# Shaping a nanobody against a Malus cyclic nucleotide-binding protein

The target is a cyclic nucleotide-binding domain-containing protein from Malus, possibly just one domain of it.

Target sequence: MEEKTREVELWLAKKGIPERENRDTKLHVIKKVQQELGDDEAGNLDGLFYTLSLDQQTFIQSCMPLNTMKKVRMLQNMDEFELKAICEQFKPRKYTNGNIIIEAGKPFEMMVLIVDGFVKLEDCTCDLQLRGGDLYGQILIPWLSRKYSRGNLLLATKSLVAVGDLEALVLMATDLDSVLHKFTSHFRIYYYEVEDQLESHQTHVKALRLSTDEKGRRQAQ

Starting nanobody, numbered sequentially along the chain: QVKLEESGGGSVQTGGSLRLTCAASGRTSSVYAIGWFRQAPGKEREFVSGIAIDNGYTGYADSVKGRFTISRDNAKNTVDLQMNSLKPEDTAIYYCAAILLHVISSDPRDYAYWGQGTQVTVSS

Predicted structure:
């Protein structure tokens, strides 16, 4: 009983649920563990997760993204209700070593939050990696929030490659777009810093396209 | 707009130490990380080190790991690069740069704002 309760607490902490702040969720999960697994059974808490209601699964999975997104400086003025709605669209995805998550020069299709494991951003002689708690792709928010950018694809400037086994939470750009359009008429996501971010990214995309076009001409000759 | 200013460059002999400071001003609220880059004559600008403002995560180029230390002073809105055990190969113009993306990157094209640079010269 107490060992199972601590196991549930550690599992919830790994999912980004603060021990102090979400007591009702913690107690509900412990109760469900007791009902489904009994006191004497060793259980797989990840397997138990899928026996929870869809609302509970969504809530648990949204906690780590919400904690992370609140720390993003350009989002600190965003309404928490809107931010929660975005975070509920994150879905789990697993990758194995060498899997390409986002490919440079291709459509920027998702935001990625690393739960466990590592992601290499670029092939360099340095120790840069994304790790648990790191978020990539938040530029999609200002891109999709601009009315006139709709219908134009944002292209990725970096390739993200899994290093070993990776657990992630992924928010597809199409799902993000749908949520943002529910709220865009009531909120302005306009900061001078957003304009600078978008301009820097588009300059990089333009340079990447020019390099790719030159390679294509040389190979065809 | 974010404005960056480097200080602390100079000349030193092999084995010596220097401390570079990057002071940020203006609309720094969107800055995720500060990176240091360096450029030797005839070479491309290369990543040295970076630090994320909020969580303190750091990254280092392999060529400086163990010799250089990056740190941040949130009260002063500065980032420092302590450079120890300097070698002639460390001679370059050092730039600080600000990235708005939620990642420290070794690609200078990902950085939106740049300082003017400060010369570091390491003599034999």
């Amino acid at each position: 009983m107490e060992e199972k309760t601590r196991e549930v607490e550690l599992w919830l902490a790994k999912k980004g649920i603060p021990e102090r702040e979400n007591r009702d969720t913690k107690l509900h999960v412990i109760k469900k563990v007791q009902q489904e697994l009994g006191d004497d059974e060793a259980g797989n808490l990840d397997g138990l997760f899928y026996t929870l209601s869809l609302d509970q699964q969504t809530f648990i999975q949204s906690c780590m993204p919400l904690n992370t997104m609140k720390k993003v400086r350009m989002l600190q003025n965003m309404d928490e209700f809107e931010l929660k709605a975005i975070c509920e669209q994150f879905k789990p995805r697993k990758y194995t070593n060498g899997n390409i998550i986002i490919e440079a020069g291709k459509p920027f299709e998702m935001m990625v939050l690393i739960v466990d494991g590592f992601v290499k951003l670029e092939d360099c002689t340095c120790d840069l990696q994304l790790r648990g708690g790191d978020l990539y792709g938040q530029i999609l928010i200002p891109w999709l929030s601009r009315k006139y950018s709709r219908g134009n694809l944002l292209l990725a400037t970096k390739s993200l490659v899994a290093v070993g086994d990776l657990e992630a939470l992924v928010l597809m750009a199409t799902d993000l777009d749908s949520v943002l359009h529910k709220f865009t008429s009531h909120f302005r996501i306009y900061y001078y810093e957003v304009e600078d971010q978008l301009e820097s990214h588009q300059t990089h995309v333009k340079a990447l396209r020019l390099s790719t076009d030159e390679k294509g001409r040389r190979q065809a000759q | 707009q974010v404005k960056l200013e480097e200080s602390g460059g100079g000349s030193v002999q092999t084995g010596g130490s220097l401390r570079l400071t990057c002071a940020a001003s203006g609309r720094t609220s969107s800055v995720y990380a500060i990176g240091w880059f360096r450029q030797a004559p005839g070479k491309e600008r290369e990543f040295v080190s970076g630090i994320a403002i909020d969580n303190g995560y750091t990254g280092y180029a392999d060529s400086v790991k163990g010799r250089f230390t990056i740190s941040r002073d949130n009260a002063k809105n500065t980032v420092d690069l302590q450079m120890n055990s300097l070698k002639p190969e460390d001679t370059a113009i050092y730039y600080c740069a600000a990235i708005l993306l939620h990642v420290i990157s070794s690609d200078p094209r990902d950085y939106a704002y740049w300082g003017q640079g400060t010369q570091v010269t390491v003599s034999s």

Every structure and effect described here is a computer prediction, and none has been confirmed by experiment.

## CDR3 serines and the CDR1 loop

The first design makes the mutation S106G in the nanobody's CDR3, where the serine hydrogen-bonds to target E122 and rests against target C124. Might this variant be expected to bind more poorly?

Result: No, binding should be similar, and the starting design remains the running best. G106 only grazes target L128, which suggests that the serine's hydrogen bonds add little.

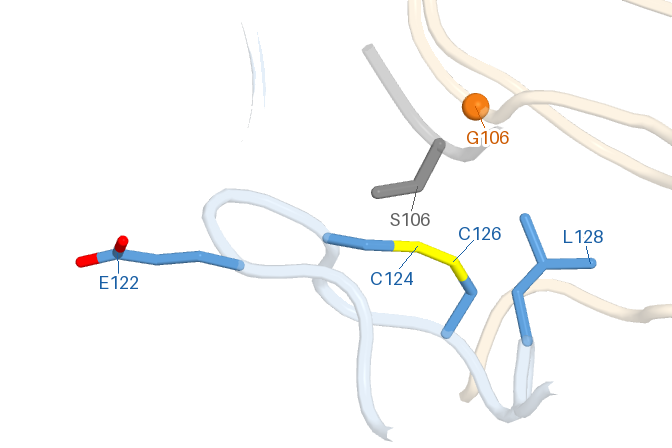
S106G beside target E122, C124, C126 and L128, with the old side chain in gray, the new in orange and target residues in blue. The close-ups each come from a single predicted structure, whose polar contacts are dashed; the discussion ignores those that don't recur across predictions.

In CDR1, binder S30 lies against target E193. How does binding shift, if at all, with S30K?

Result: Predicted binding doesn't shift, so the serine stays. The lysine only brushes E193, and binder R27 loses contact with target Y192. Despite the opposite charges, no salt bridge forms, which may be why nothing is gained.

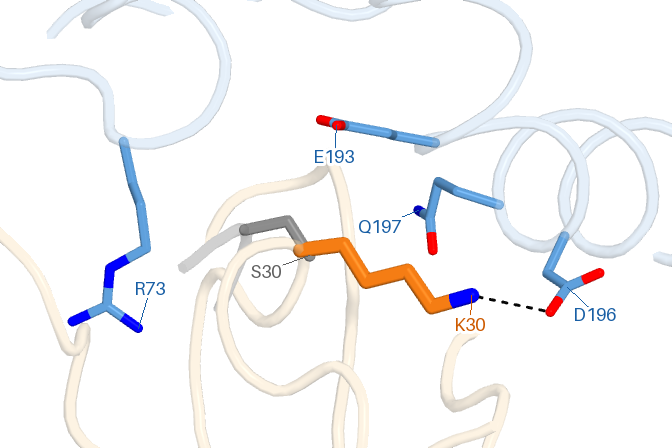
S30K with target R73, E193, D196 and Q197.

S106N puts an amide in place of the CDR3 serine that contacts target E122 and C124. Is this variant a stronger binder than the running best?

Result: No, it is predicted to be equivalent and is set aside. N106 leans on target C124 and C126 without bonding to E122. With glycine and asparagine both tolerated, this position seems undemanding.

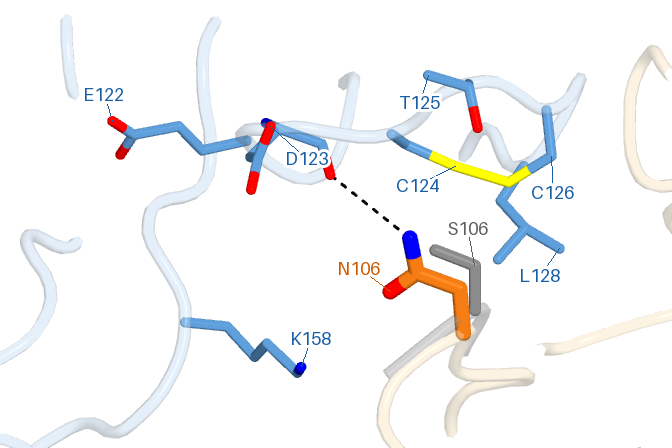
S106N with target residues including E122, C124 and C126.

Next door, binder S105 makes only glancing contact with target E122, L128 and K158. Does S105N improve affinity?

Result: Yes, predicted affinity improves, and S105N becomes the running best. The asparagine settles against target L121. Along the loop, binder L100 gains contact with target V194 and a backbone hydrogen bond to target Q197, while binder L101 reaches target P142. The somewhat larger polar side chain may help seat CDR3 as a whole.

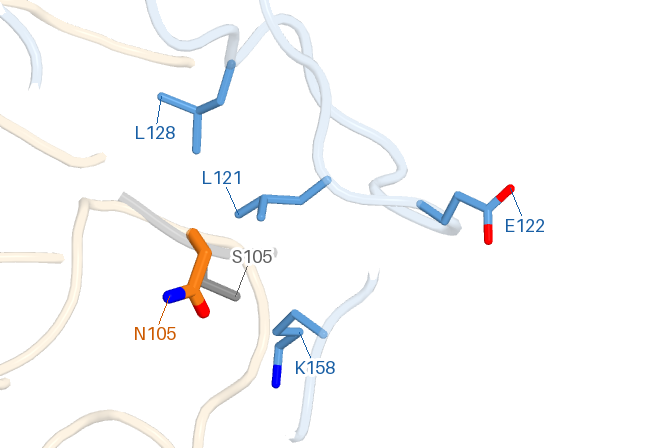
S105N with target L121, E122, L128 and K158.

## Charges in CDR1 and CDR2

Binder T28, in CDR1, has no consistent contact with the target. Is T28E likely to harm binding?

Result: No, it is predicted to be neutral, and it is not kept. The glutamate finds no steady partner either, so its charge probably matters little. Elsewhere, a salt bridge appears between binder D54 and target K71 without any net benefit.

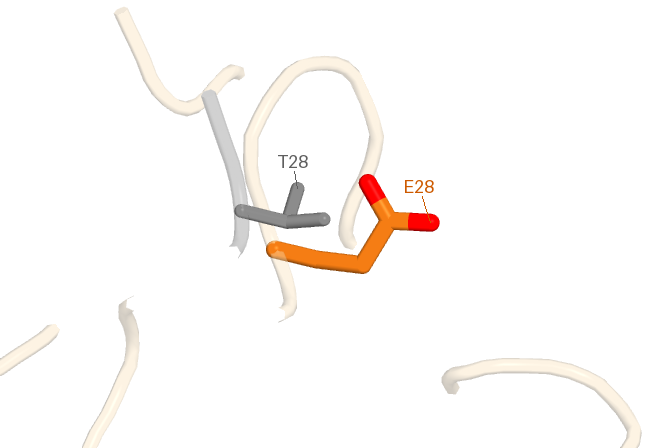
T28E, with no target residue near enough to draw.

Y32D trades a CDR1 aromatic ring, which skims target R73, D134, L135 and Q138, for a short acidic side chain. Which tag fits this design: better, worse or tie?

Result: Better, by prediction, so Y32D joins S105N in the running best. D32 forms a salt bridge with target R73. Binder Y57 also gains contact with target L128, and binder L101 with target Q138. The likely reason for the gain is that a defined charge pair replaces a loosely placed ring.

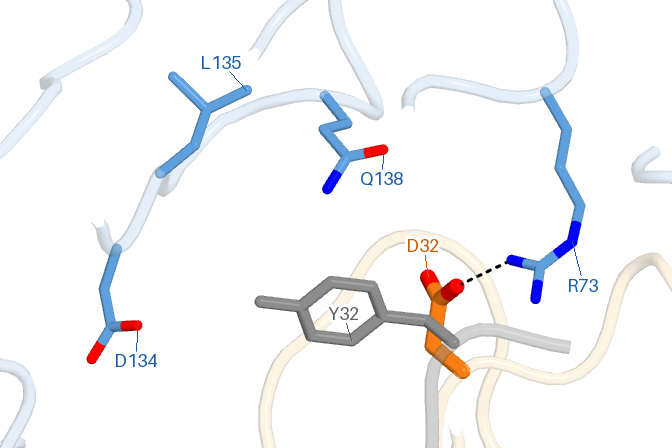
Y32D with target R73, D134, L135 and Q138.

In CDR2, binder D54 also forms a salt bridge with target R73, and D54K reverses its charge. Might poorer binding be expected?

Result: No, binding is expected to be similar, and D54 is retained. The lysine gives up the bridge and lies against target K71. That bridge appears dispensable, perhaps because binder D32 is already there to pair with R73.

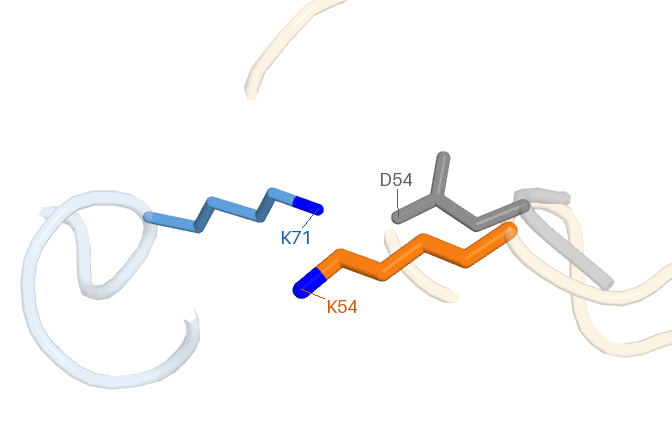
D54K with target K71, the old binder superimposed on the new pose.

## CDR3 around target K158 and H204

Binder R109 hydrogen-bonds to target H204 and presses against it, but also sits near the like charge of target K158. Which way, if any, does binding move with R109H?

Result: Predicted binding shifts downward, so the arginine stays. H109 still touches H204 and makes a backbone hydrogen bond to target S200, but both it and binder D110 lack the earlier hydrogen bonds to H204. Arginine's reach and bonding seem to outweigh any repulsion from K158.

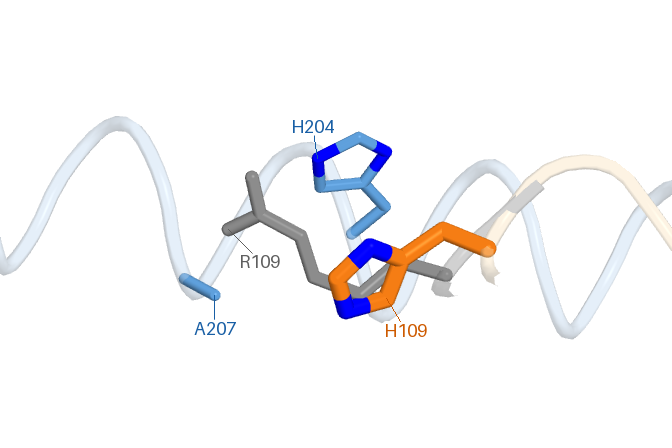
R109H with target H204 and A207.

Binder H102 rests on target Q197 and hydrogen-bonds to target H201. Is the H102D variant a stronger binder than the running best?

Result: Yes, it is predicted to be stronger, and the running best is now Y32D/H102D/S105N. D102 exchanges the histidine's contacts for a salt bridge with target K158. Binder N105 moves from target L121 to K158 as well, and binder Y57 gains a hydrogen bond to target D134. An aspartate placed within reach of a basic target residue again seems to pay off.

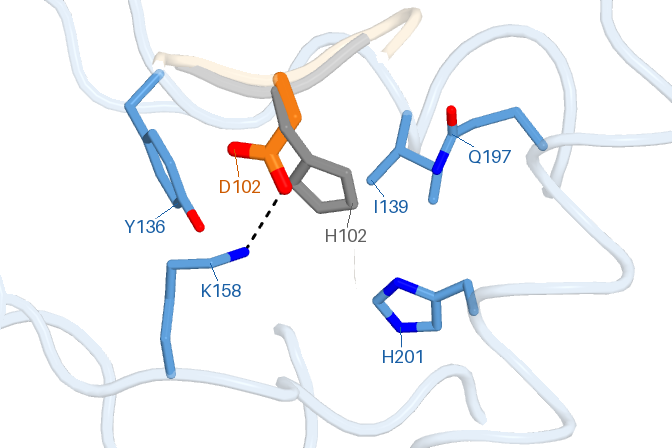
H102D with target Y136, I139, K158, Q197 and H201.

Binder L100 nestles against target V194 and Q197, with a backbone hydrogen bond to the latter. Does moving its side-chain branch, through L100I, improve affinity?

Result: No, computed affinity is steady, and the leucine is kept. I100 preserves the contact and the bond with Q197 but no longer lies against V194. A backbone bond is available to either isomer, which may explain the tolerance.

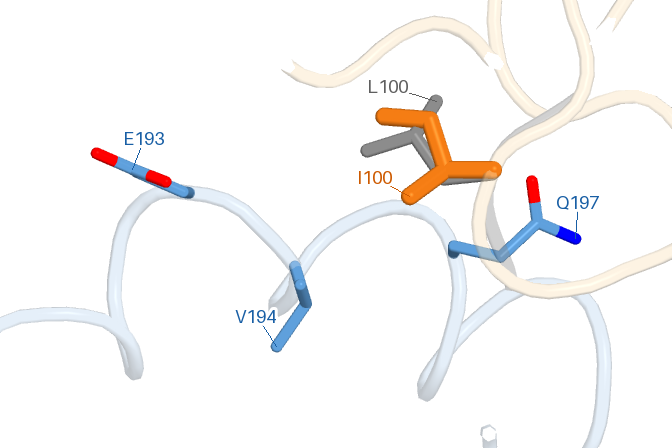
L100I with target E193, V194 and Q197.

Binder D110 forms a salt bridge with target K158, hydrogen bonds with target T157 and H204, and a backbone hydrogen bond with target Q197. Is D110N, which keeps the shape but removes the charge, likely to be harmful?

Result: Yes, it is predicted to be very harmful and is dropped. N110 loses all those interactions and simply rests against target H201, while binder V103 loses contact with target L130. The negative charge probably holds this polar network together.

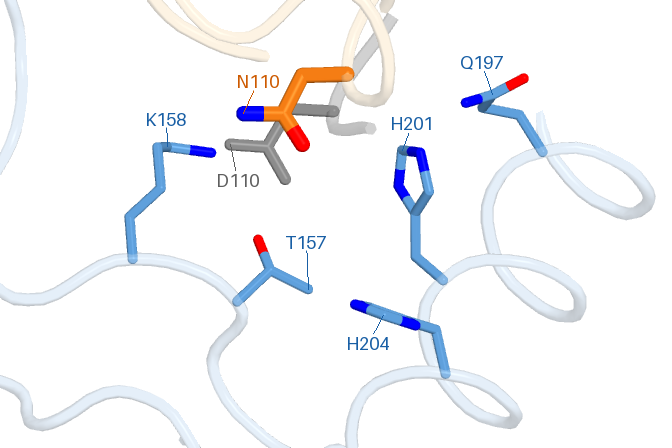
D110N with target T157, K158, Q197, H201 and H204.

In the running best, binder N105 lies against target K158. N105L substitutes a hydrophobic side chain of similar size. Is that better, worse or a tie?

Result: Worse, by a large predicted margin, so N105 stays. The leucine makes no lasting target contact. Farther away, binder Y57 loses its hydrogen bond to target D134, and binder Y60 loses its backbone-to-backbone bond with target D127. Since asparagine outperforms both serine and leucine, the site may need its combination of size and polarity.

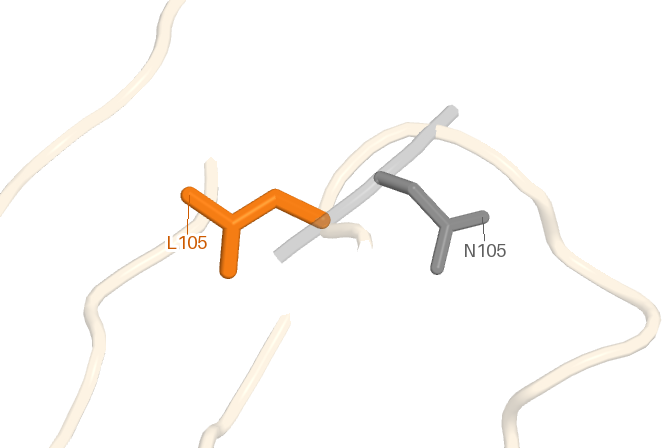
N105L, with the old binder superimposed on the new pose and no target residue near enough to draw.

R109G removes the binder side chain that lies against target H204 and hydrogen-bonds to it. Might this variant be expected to bind more poorly?

Result: Yes, far poorer binding is expected, and the running best stands. G109 only grazes target H201. The salt bridges from binder D102 to target K158 and from binder R27 to target E193 also disappear. Together with R109H, this suggests that the long arginine helps position the loop, and glycine's flexibility may add to the cost.

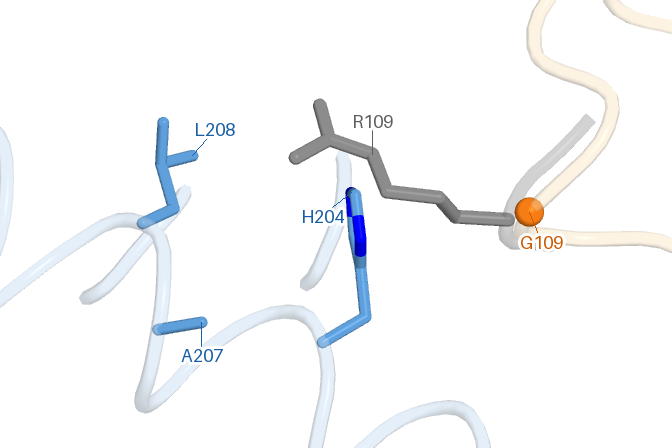
R109G with target H204, A207 and L208.

Binder Y111 has just a light contact with target S200. How does binding shift, if at all, with Y111N?

Result: Predicted binding shifts sharply downward, and the tyrosine is kept. The variant cannot be placed reliably on the target, so there are no new contacts to interpret. The tyrosine's faint contact does not explain the loss, though its ring might support the shape of CDR3 from within the nanobody.

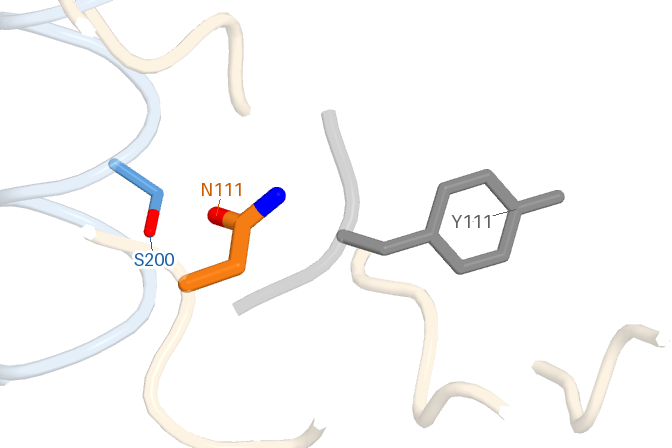
Y111N with target S200, the variant superimposed on the earlier design's pose.

D110H puts a histidine in place of the binder aspartate that pairs with target K158 and bonds to target T157, Q197 and H204. Is this variant a stronger binder than the running best?

Result: No, it is predicted to be far weaker and is not kept. H110 touches T157, K158 and H204 and retains hydrogen bonds to Q197 and H204, but the salt bridge is gone. As with D110N, binder L101 also loses contact with target Q138. Both replacements remove the charge, which points to the carboxylate as the feature that matters.

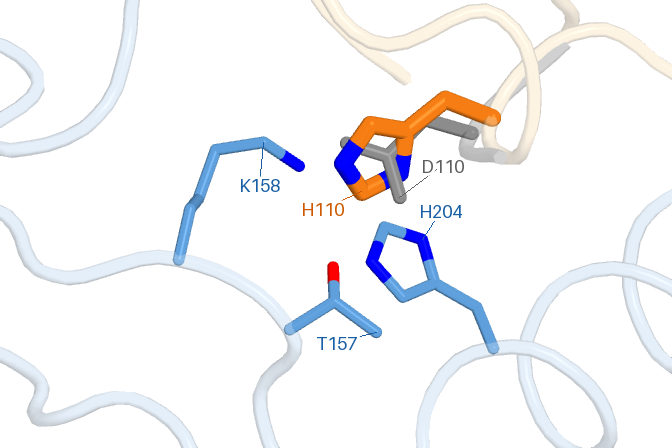
D110H with target T157, K158 and H204.

## The whole interface

The overall best design is Y32D/H102D/S105N. It is predicted to bind far better than the starting nanobody, with a confidently modelled interface.

Final sequence: QVKLEESGGGSVQTGGSLRLTCAASGRTSSVDAIGWFRQAPGKEREFVSGIAIDNGYTGYADSVKGRFTISRDNAKNTVDLQMNSLKPEDTAIYYCAAILLDVINSDPRDYAYWGQGTQVTVSS

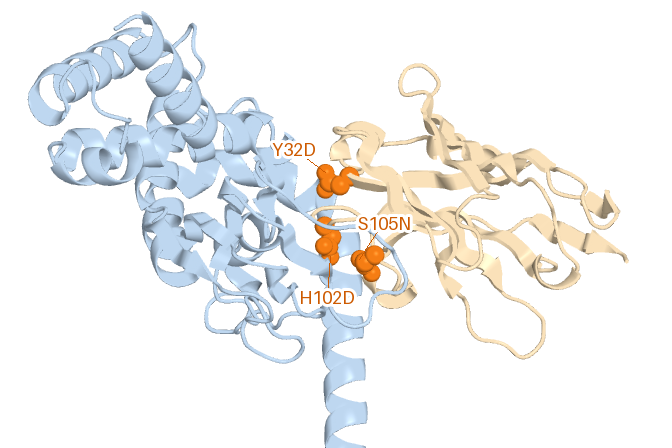
The final complex, with the target in pale blue, the binder in pale orange and the side chains of Y32D/H102D/S105N as orange spheres.

The predictions favor acidic binder residues that meet the target's basic ones: D32 for target R73, and D102 and D110 for target K158. Around them, they favor a polar asparagine at binder position 105, an arginine at 109 to engage target H204, and the tyrosine at 111, whose role may be structural.

Hydrophobic CDR3 residues supply much of the modelled packing, with L100 and L101 against target V194, L101 also against target I139 and P142, and V103 against target L130 and Y136. Binder Y57 bonds to target D134, and framework residues Y60 and K65 hold target D127. Of these supporting positions, only 100 is tested, and it accepts isoleucine.

The mutations tried at binder positions 28, 30, 54 and 106 make little predicted difference. What the predictions disfavor is removing the charge at 110, shortening R109, putting leucine at 105 or trading the ring at 111 for a small amide.